Designing a minibinder for a Streptomyces HxlR-type protein

An arginine stands out at this site: it sits on a strand near a valine and a tyrosine, putting a positive charge beside a largely nonpolar patch. The target is an HTH hxlR-type domain-containing protein from Streptomyces, and the binder is a helical miniprotein of 86 residues.

Target sequence: MRESIEKSPEYCAIETAMEVLGGRWKLAILKELLSGTQRFSELKRALPRVTQRMLTRQLRELEADALITRTVYREVPPRVEYSLTDAGRSLDAIADQLDTWGRWYRATHRGTVPEPDRGGGSEGAERDPVGAGDPRR

Starting binder: GFSKEERKRIRKSIKGYVEYILYEKIFDDDDEEKFFSLLKKVLIKQYGIESEELIEKLKEIFRYYGEEEMIRRITNEILDYLDANQ

A model of the two together, with the target as the first chain:
Amino acid sequence: MRESIEKSPEYCAIETAMEVLGGRWKLAILKELLSGTQRFSELKRALPRVTQRMLTRQLRELEADALITRTVYREVPPRVEYSLTDAGRSLDAIADQLDTWGRWYRATHRGTVPEPDRGGGSEGAERDPVGAGDPRR
Amino acid sequence: GFSKEERKRIRKSIKGYVEYILYEKIFDDDDEEKFFSLLKKVLIKQYGIESEELIEKLKEIFRYYGEEEMIRRITNEILDYLDANQ
């Protein structure tokens, strides 16, 4: 469990942000939820490289940090939905800036490795998650 | 057996429970014991199923297939069991 921000007033604000938002998937999940409330399977489909285990962990951490709400509707079978809190929604501008910077970084650092036999081509995007876990299926 | 419309409705219900257990009640995706403990309770309570033979078949599916295929096959096995024992 992450340390309470209130227990260490000497934390650099950047360290607080990284403690809350760290990892590859949290901002991507938050960005997907900007489109509205979603179910687990919809989030997983929108993030095709995330494993079920990783998505579960990320959602739990986001809920614990009050960036999303998990709502269970008592129907048969139960329906569970995820949505942004006000705090989660406030990260939209940060996610946009990181997206902009990431696109710039890729464009500036693209293609130090020659293309394979494709010709005239674009280069591969840097979209693979760092340290992606092996699905246990 | 079930009509086409009944089969469609019941499949959706079974799939909903399988997904609910897998995605919302299990925090470690290899926790077979917890998955089947919860699935057994659902099968008894919601469908009146108490069959160790079915459970063992479902465990083989759980162990062998990747997530999407596993959900589909477990759902269909439960549905076929219900249809045959109607």
């Amino acid at each position: 469990m992450r340390e309470s921000i209130e227990k260490s007033p000497e934390y650099c604000a950047i360290e607080t942000a990284m403690e809350v938002l760290g990892g590859r998937w949290k901002l991507a999940i938050l960005k997907e939820l900007l489109s509205g409330t979603q179910r687990f399977s919809e989030l997983k489909r929108a993030l095709p490289r995330v494993t079920q285990r990783m998505l579960t962990r990320q959602l739990r951490e986001l809920e614990a940090d009050a960036l999303i709400t998990r709502t269970v509707y008592r129907e048969v079978p139960p329906r569970v939905e995820y949505s942004l809190t006000d705090a989660g929604r406030s990260l939209d501008a940060i996610a946009d800036q990181l997206d902009t910077w990431g696109r710039w970084y890729r464009a500036t650092h693209r293609g130090t490795v020659p293309e394979p036999d494709r010709g005239g081509g674009s280069e591969g995007a840097e979209r693979d998650p760092v340290g992606a876990g092996d699905p246990r299926r | 057996g079930f009509s086409k419309e009944e089969r469609k409705r019941i499949r959706k219900s079974i799939k909903g429970y399988v997904e609910y257990i897998l995605y919302e009640k299990i925090f470690d995706d290899d926790d077979e014991e917890k998955f089947f403990s919860l699935l057994k309770k659902v099968l008894i309570k919601q469908y009146g199923i108490e069959s160790e033979e079915l459970i063992e078949k479902l465990k083989e599916i759980f162990r062998y297939y990747g997530e999407e295929e596993m959900i589909r096959r477990i759902t269909n096995e439960i549905l076929d069991y219900l249809d045959a024992n109607q």

All structures and binding outcomes here are computational estimates, and none has been measured.

At the start, binder helix 1 makes most of the contacts. Its Tyr17 and Tyr20 lie along the target's Val76 to Val80 stretch, its Leu22 and Tyr23 meet target Gln52, and its Glu24 pairs with that arginine, Arg70. Each variant is made from, and compared with, the best design so far, called the working design.

1. Tyr17Trp/Glu67Ala is predicted to bind better. Binder Trp17 rests on the same target loop as the tyrosine did (Val76, Pro77 and Pro78), and its larger ring may cover that nonpolar surface more fully. In binder helix 4, Ala67 gives up a salt bridge to target Lys44. The two effects cannot be separated here, and both mutations are carried forward.

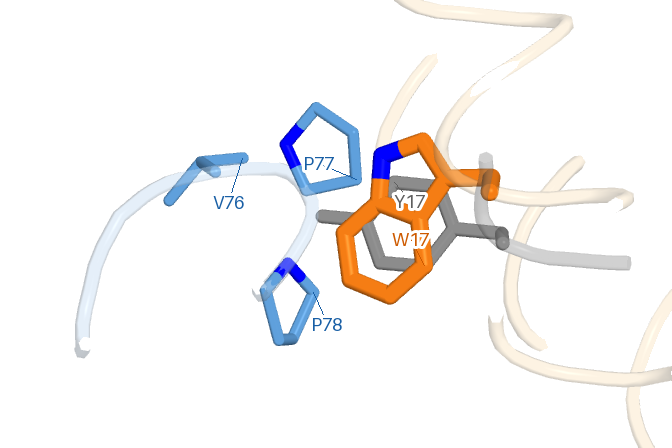
Tyr17Trp, with the old side chain in gray, the new one in orange, and target Val76, Pro77 and Pro78 in blue. Here and below, any dashes link polar atoms that lie close in one sampled model; the text counts only contacts that most of the models share.

2. Ser13Ala/Glu24Tyr ranks far lower, and the binder can no longer be placed reliably. Binder Ser13 only grazes target Pro77, whereas Glu24 forms a salt bridge with target Arg70, hydrogen bonds to Tyr82 and lies against Val80 and Tyr82. Replacing that carboxylate with a bulky neutral ring is the likelier cause.

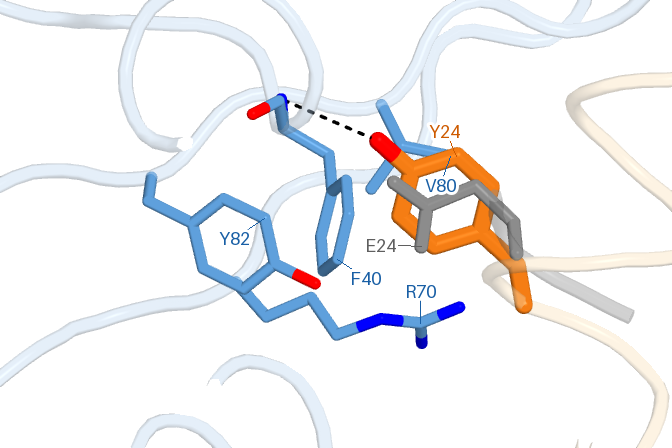
Glu24Tyr beside target Phe40, Arg70, Val80 and Tyr82.

3. With Tyr23Gln/Ile26His, computed binding goes down sharply and no dependable pose remains. In the working design, Tyr23 fits against target Phe40, Ser41 and Gln52, while Ile26 hardly reaches Gln52. Glutamine lacks the broad aromatic face, so lost packing at position 23 probably matters more.

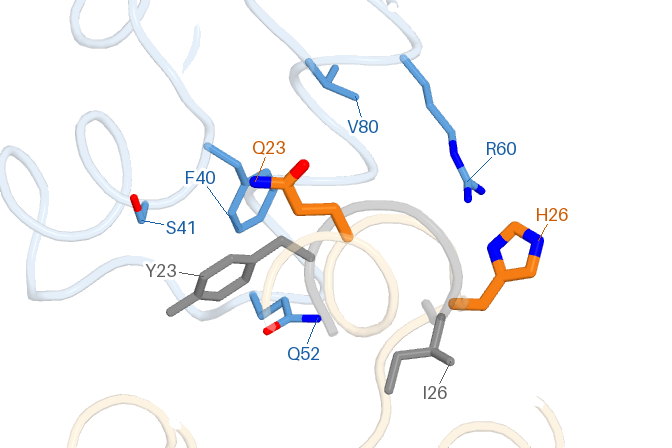
Tyr23Gln/Ile26His laid onto the earlier pose, near target Phe40, Ser41 and Gln52.

4. Tyr20Met/Tyr23Gly is predicted to bind far worse, with its placement uncertain. It removes both the binder ring that covers target Pro78 and Val80 and the one against Phe40, Ser41 and Gln52. Glycine may also destabilize helix 1, so this variant says little about methionine at position 20 alone.

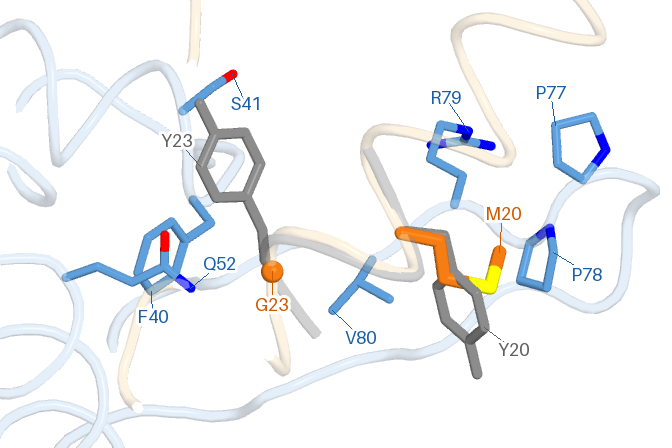
Tyr20Met/Tyr23Gly overlaid on the earlier pose, with target Phe40, Gln52, Pro78 and Val80.

5. Phe27Asp/Gln46Tyr increases predicted affinity. Binder loop residue 27 trades packing on target Thr56 for a salt bridge with Arg60. In binder helix 2, Tyr46 settles against target Val76, which the glutamine only brushed. Either the charge pairing or the added nonpolar contact could explain the gain, and both mutations join the working design.

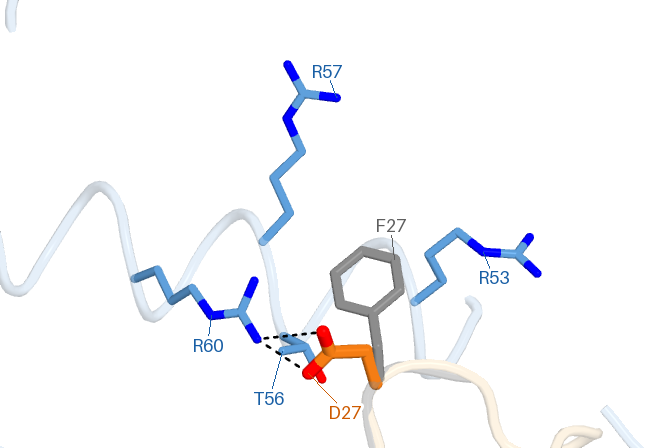
Phe27Asp alongside target Arg53, Thr56, Arg57 and Arg60.

6. Leu22His/Glu24Leu is computed to be strongly unfavorable. Binder His22 keeps the backbone hydrogen bond to target Gln52 and adds a further bond to it. Binder Leu24 still touches target Val80 but loses Arg70 and Tyr82. Nonpolar contact at position 24 seems a poor substitute for the glutamate's polar bonds.

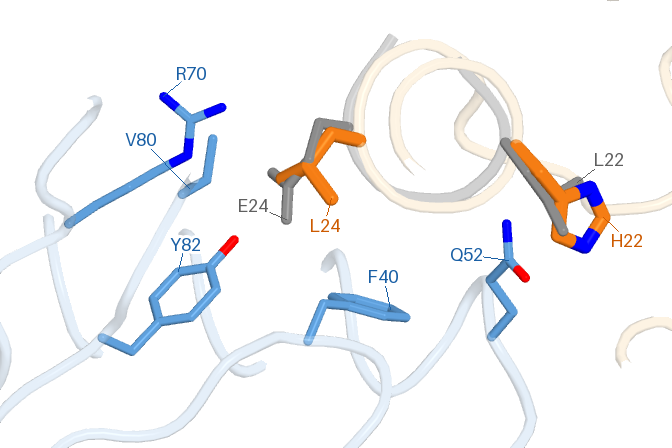
Leu22His/Glu24Leu with target Gln52, Arg70, Val80 and Tyr82.

7. Trp17Ile/Glu24Trp ranks far lower and yields no trustworthy pose. Isoleucine offers less surface to the target's Val76 to Pro78 loop, and tryptophan at binder position 24 cannot form a salt bridge with target Arg70. Both may contribute, though the result matches the earlier losses of Glu24.

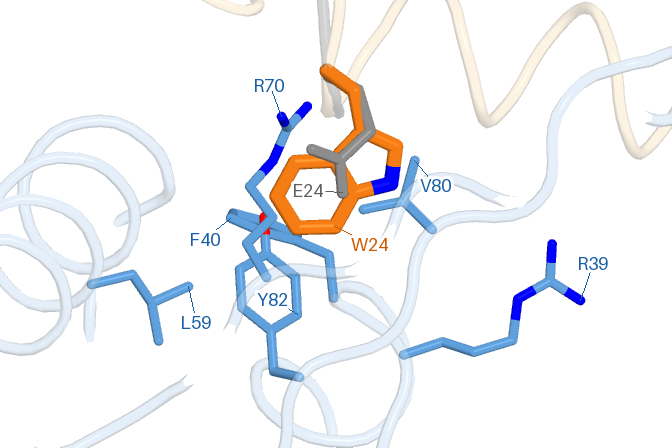
Glu24Trp placed on the earlier pose, among target Phe40, Arg70, Val80 and Tyr82.

8. Leu22Thr/Asp29Tyr leaves computed binding about the same. Binder residue 22 bonds to target Gln52 through the backbone, which may be why threonine serves as well as leucine. Binder Tyr29 loses the aspartate's contact with Gln52 and finds no lasting replacement. Neither mutation is kept.

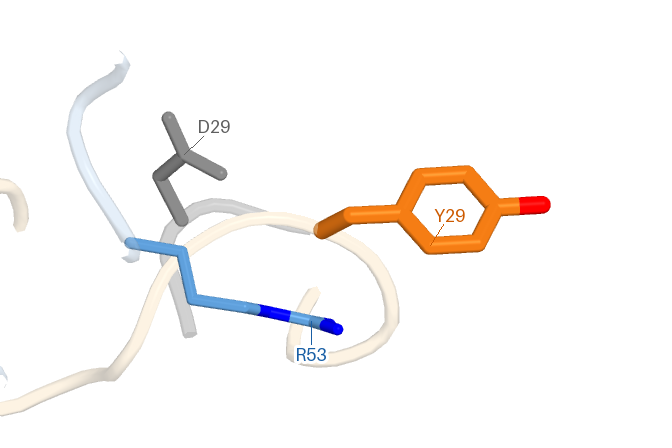
Asp29Tyr near target Arg53, with the old binder laid onto the new pose.

9. With Trp17Tyr/Tyr46Gln, predicted affinity decreases. Both binder positions return to their starting residues: Tyr17 still lies on target Val76, Pro77 and Pro78, while Gln46 scarcely reaches Val76. Less aromatic surface against this loop is a plausible reason, but the loss cannot be assigned to either mutation alone.

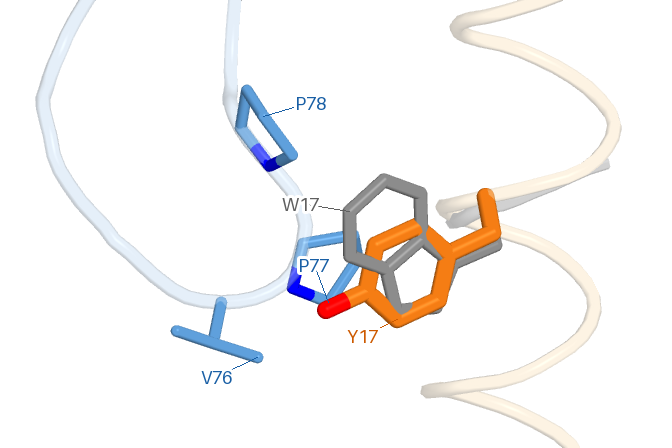
Trp17Tyr against target Val76, Pro77 and Pro78.

10. Ser13Glu/Glu24His is predicted to bind worse. Binder residue 13 remains at the fringe of target Pro77. Binder His24 fits against target Phe40, Val80 and Tyr82, but the Arg70 salt bridge and Tyr82 hydrogen bond are gone. A mostly neutral ring apparently fills the space without replacing the carboxylate's chemistry.

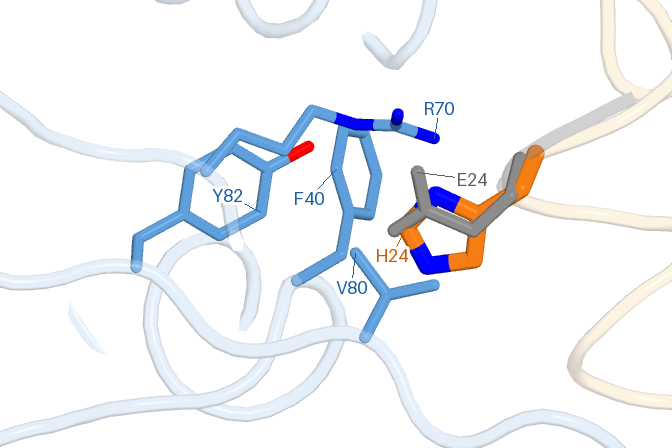
Glu24His among target Phe40, Arg70, Val80 and Tyr82.

11. Arg63Asn/Gly66Ser ranks about level with the working design. These positions, in binder helix 3 and the following loop, make no persistent contact with the target before or after, which fits the result. The working design is unchanged.

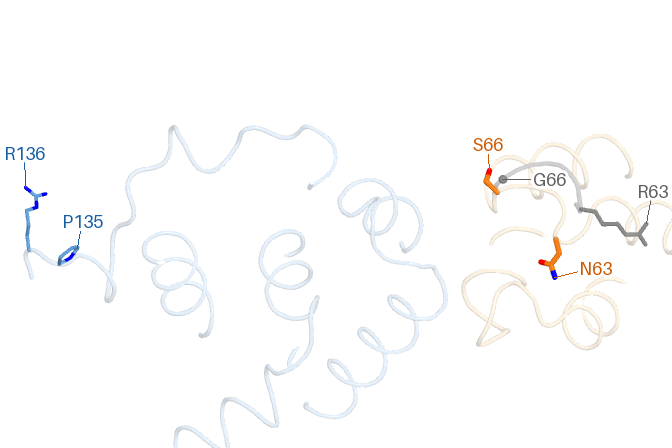
Arg63Asn/Gly66Ser with target Pro135 and Arg136.

12. Asp29His/Phe62Trp has little effect on predicted affinity and is not kept. Binder His29 only skims target Gln52 and Ala132, where the aspartate rested on Gln52, and position 62 has no stable target contact with either ring. A salt bridge from binder Glu68 to target Arg45 also disappears, suggesting that this pair is dispensable.

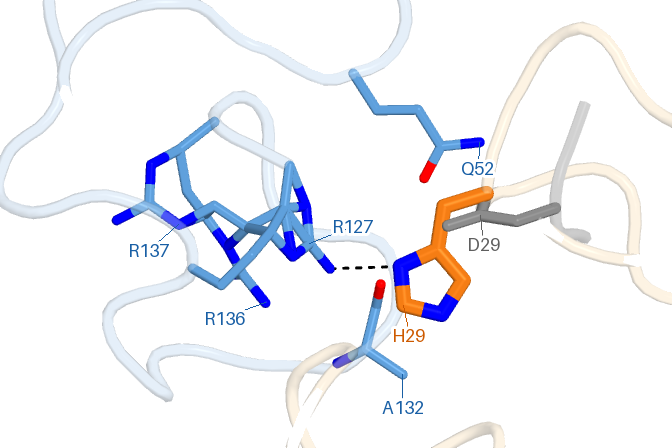
Asp29His with target Gln52, Ala132, Arg136 and Arg137.

13. With Lys25Gln/Asp29Pro, computed binding goes up. Binder Pro29 lies against target Arg53 as well as Gln52, and neighboring binder Asp30 gains a salt bridge to Arg53. Proline restricts the backbone and may hold this acidic loop in a suitable shape, which tyrosine and histidine would not do. Binder residue 25 has no lasting target contact either way, though removing its positive charge could help near so many arginines. Both mutations are carried forward.

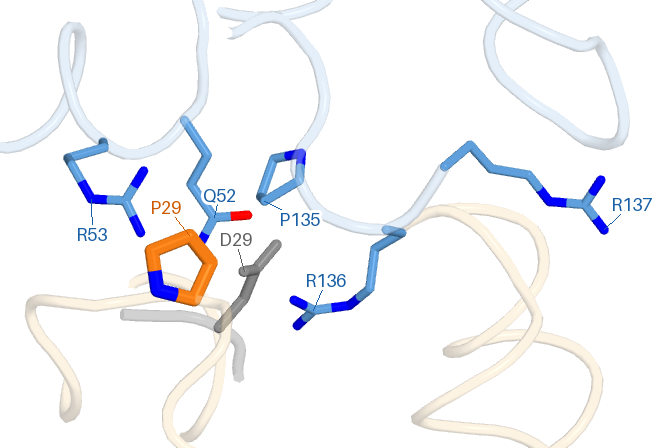
Asp29Pro beside target Gln52 and Arg53.

14. Tyr64Glu/Gly66Asp is computed to be roughly neutral. Both original binder residues graze target Arg136, and neither acid forms a steady contact. Adding negative charge near the target's tail seems to achieve little without an actual pairing, and the working design stays as it is.

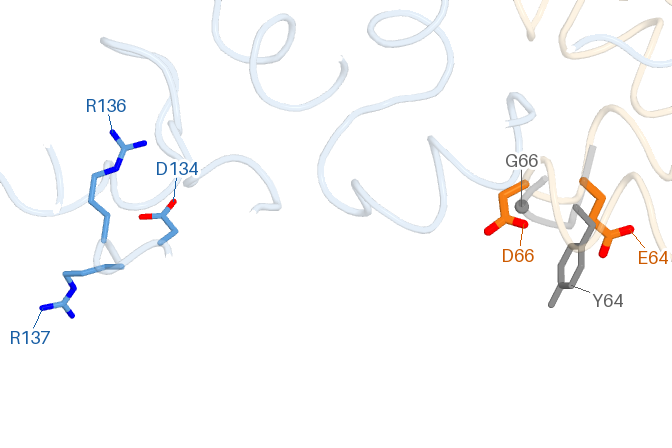
Tyr64Glu/Gly66Asp with target Asp134, Arg136 and Arg137.

15. Gly16Tyr/Phe62Asp ranks far lower. Binder Tyr16 presses on target Arg39 and Pro77, where glycine only brushed Pro77, and the pose shifts. Binder residue 62 swaps a glancing contact with target Arg136 for one with Arg137. The new ring may displace helix 1, or the aspartate may disturb the binder's own packing; the contacts do not settle which.

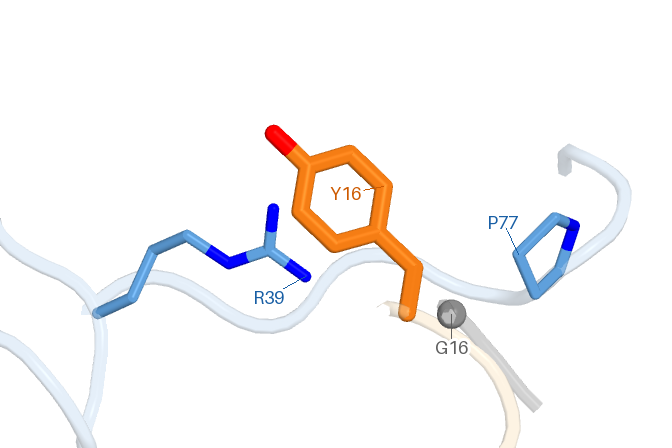
Gly16Tyr next to target Arg39 and Pro77.

16. Trp17Tyr/Arg63Gln is predicted to bind worse. Binder Tyr17 meets target Val76, Pro77 and Pro78 just as tryptophan does, and Gln63 loses only a faint contact with target Arg136. Since variant 11 changes position 63 with little effect, the smaller ring at 17 is the more probable cause.

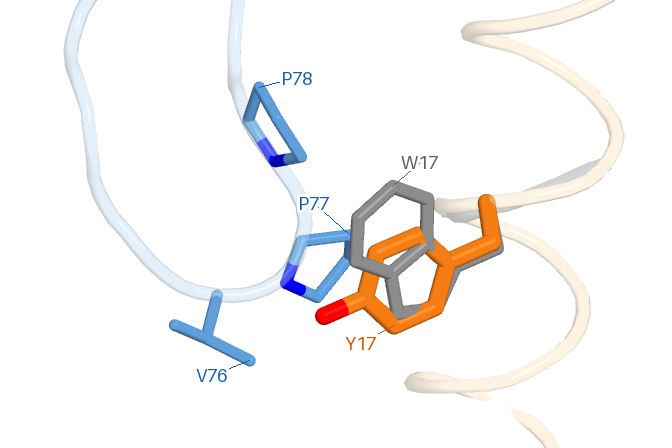
Trp17Tyr at the target loop of Val76, Pro77 and Pro78.

The best design overall is variant 13, which ranks far higher than the start and differs from it by Tyr17Trp/Lys25Gln/Phe27Asp/Asp29Pro/Gln46Tyr/Glu67Ala.

Final binder: GFSKEERKRIRKSIKGWVEYILYEQIDDPDDEEKFFSLLKKVLIKYYGIESEELIEKLKEIFRYYGAEEMIRRITNEILDYLDANQ

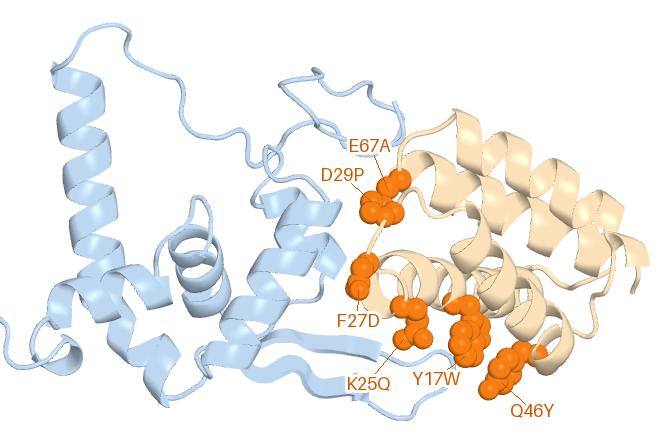
The final complex, with the target in pale blue, the binder in pale orange, and side chains that differ from the start as orange spheres.

For this target, the predictions favor an interface carried by binder helix 1. Glutamate at position 24 pairs with target Arg70 and Tyr82, and every variant that replaces it ranks lower. Aromatic side chains suit the surrounding surface: binder Trp17 on target Val76 to Pro78, Tyr20 on Pro78 and Val80, and Tyr23 on Phe40, Ser41 and Gln52, with binder Tyr46 adding cover for Val76. Binder position 22 works through a backbone bond and appears to accept threonine.

The predictions also favor an acidic binder loop around Pro29, whose Asp28 and Asp30 pair with target Arg53 in the final model. The earlier bridge from binder Asp27 to target Arg60 is not among that model's main contacts. They disfavor neutral side chains at 24, loss of the ring at 23, smaller residues at 17, and the combination of bulk at 16 with charge at 62. Because mutations always come in pairs here, each single-position preference remains an inference.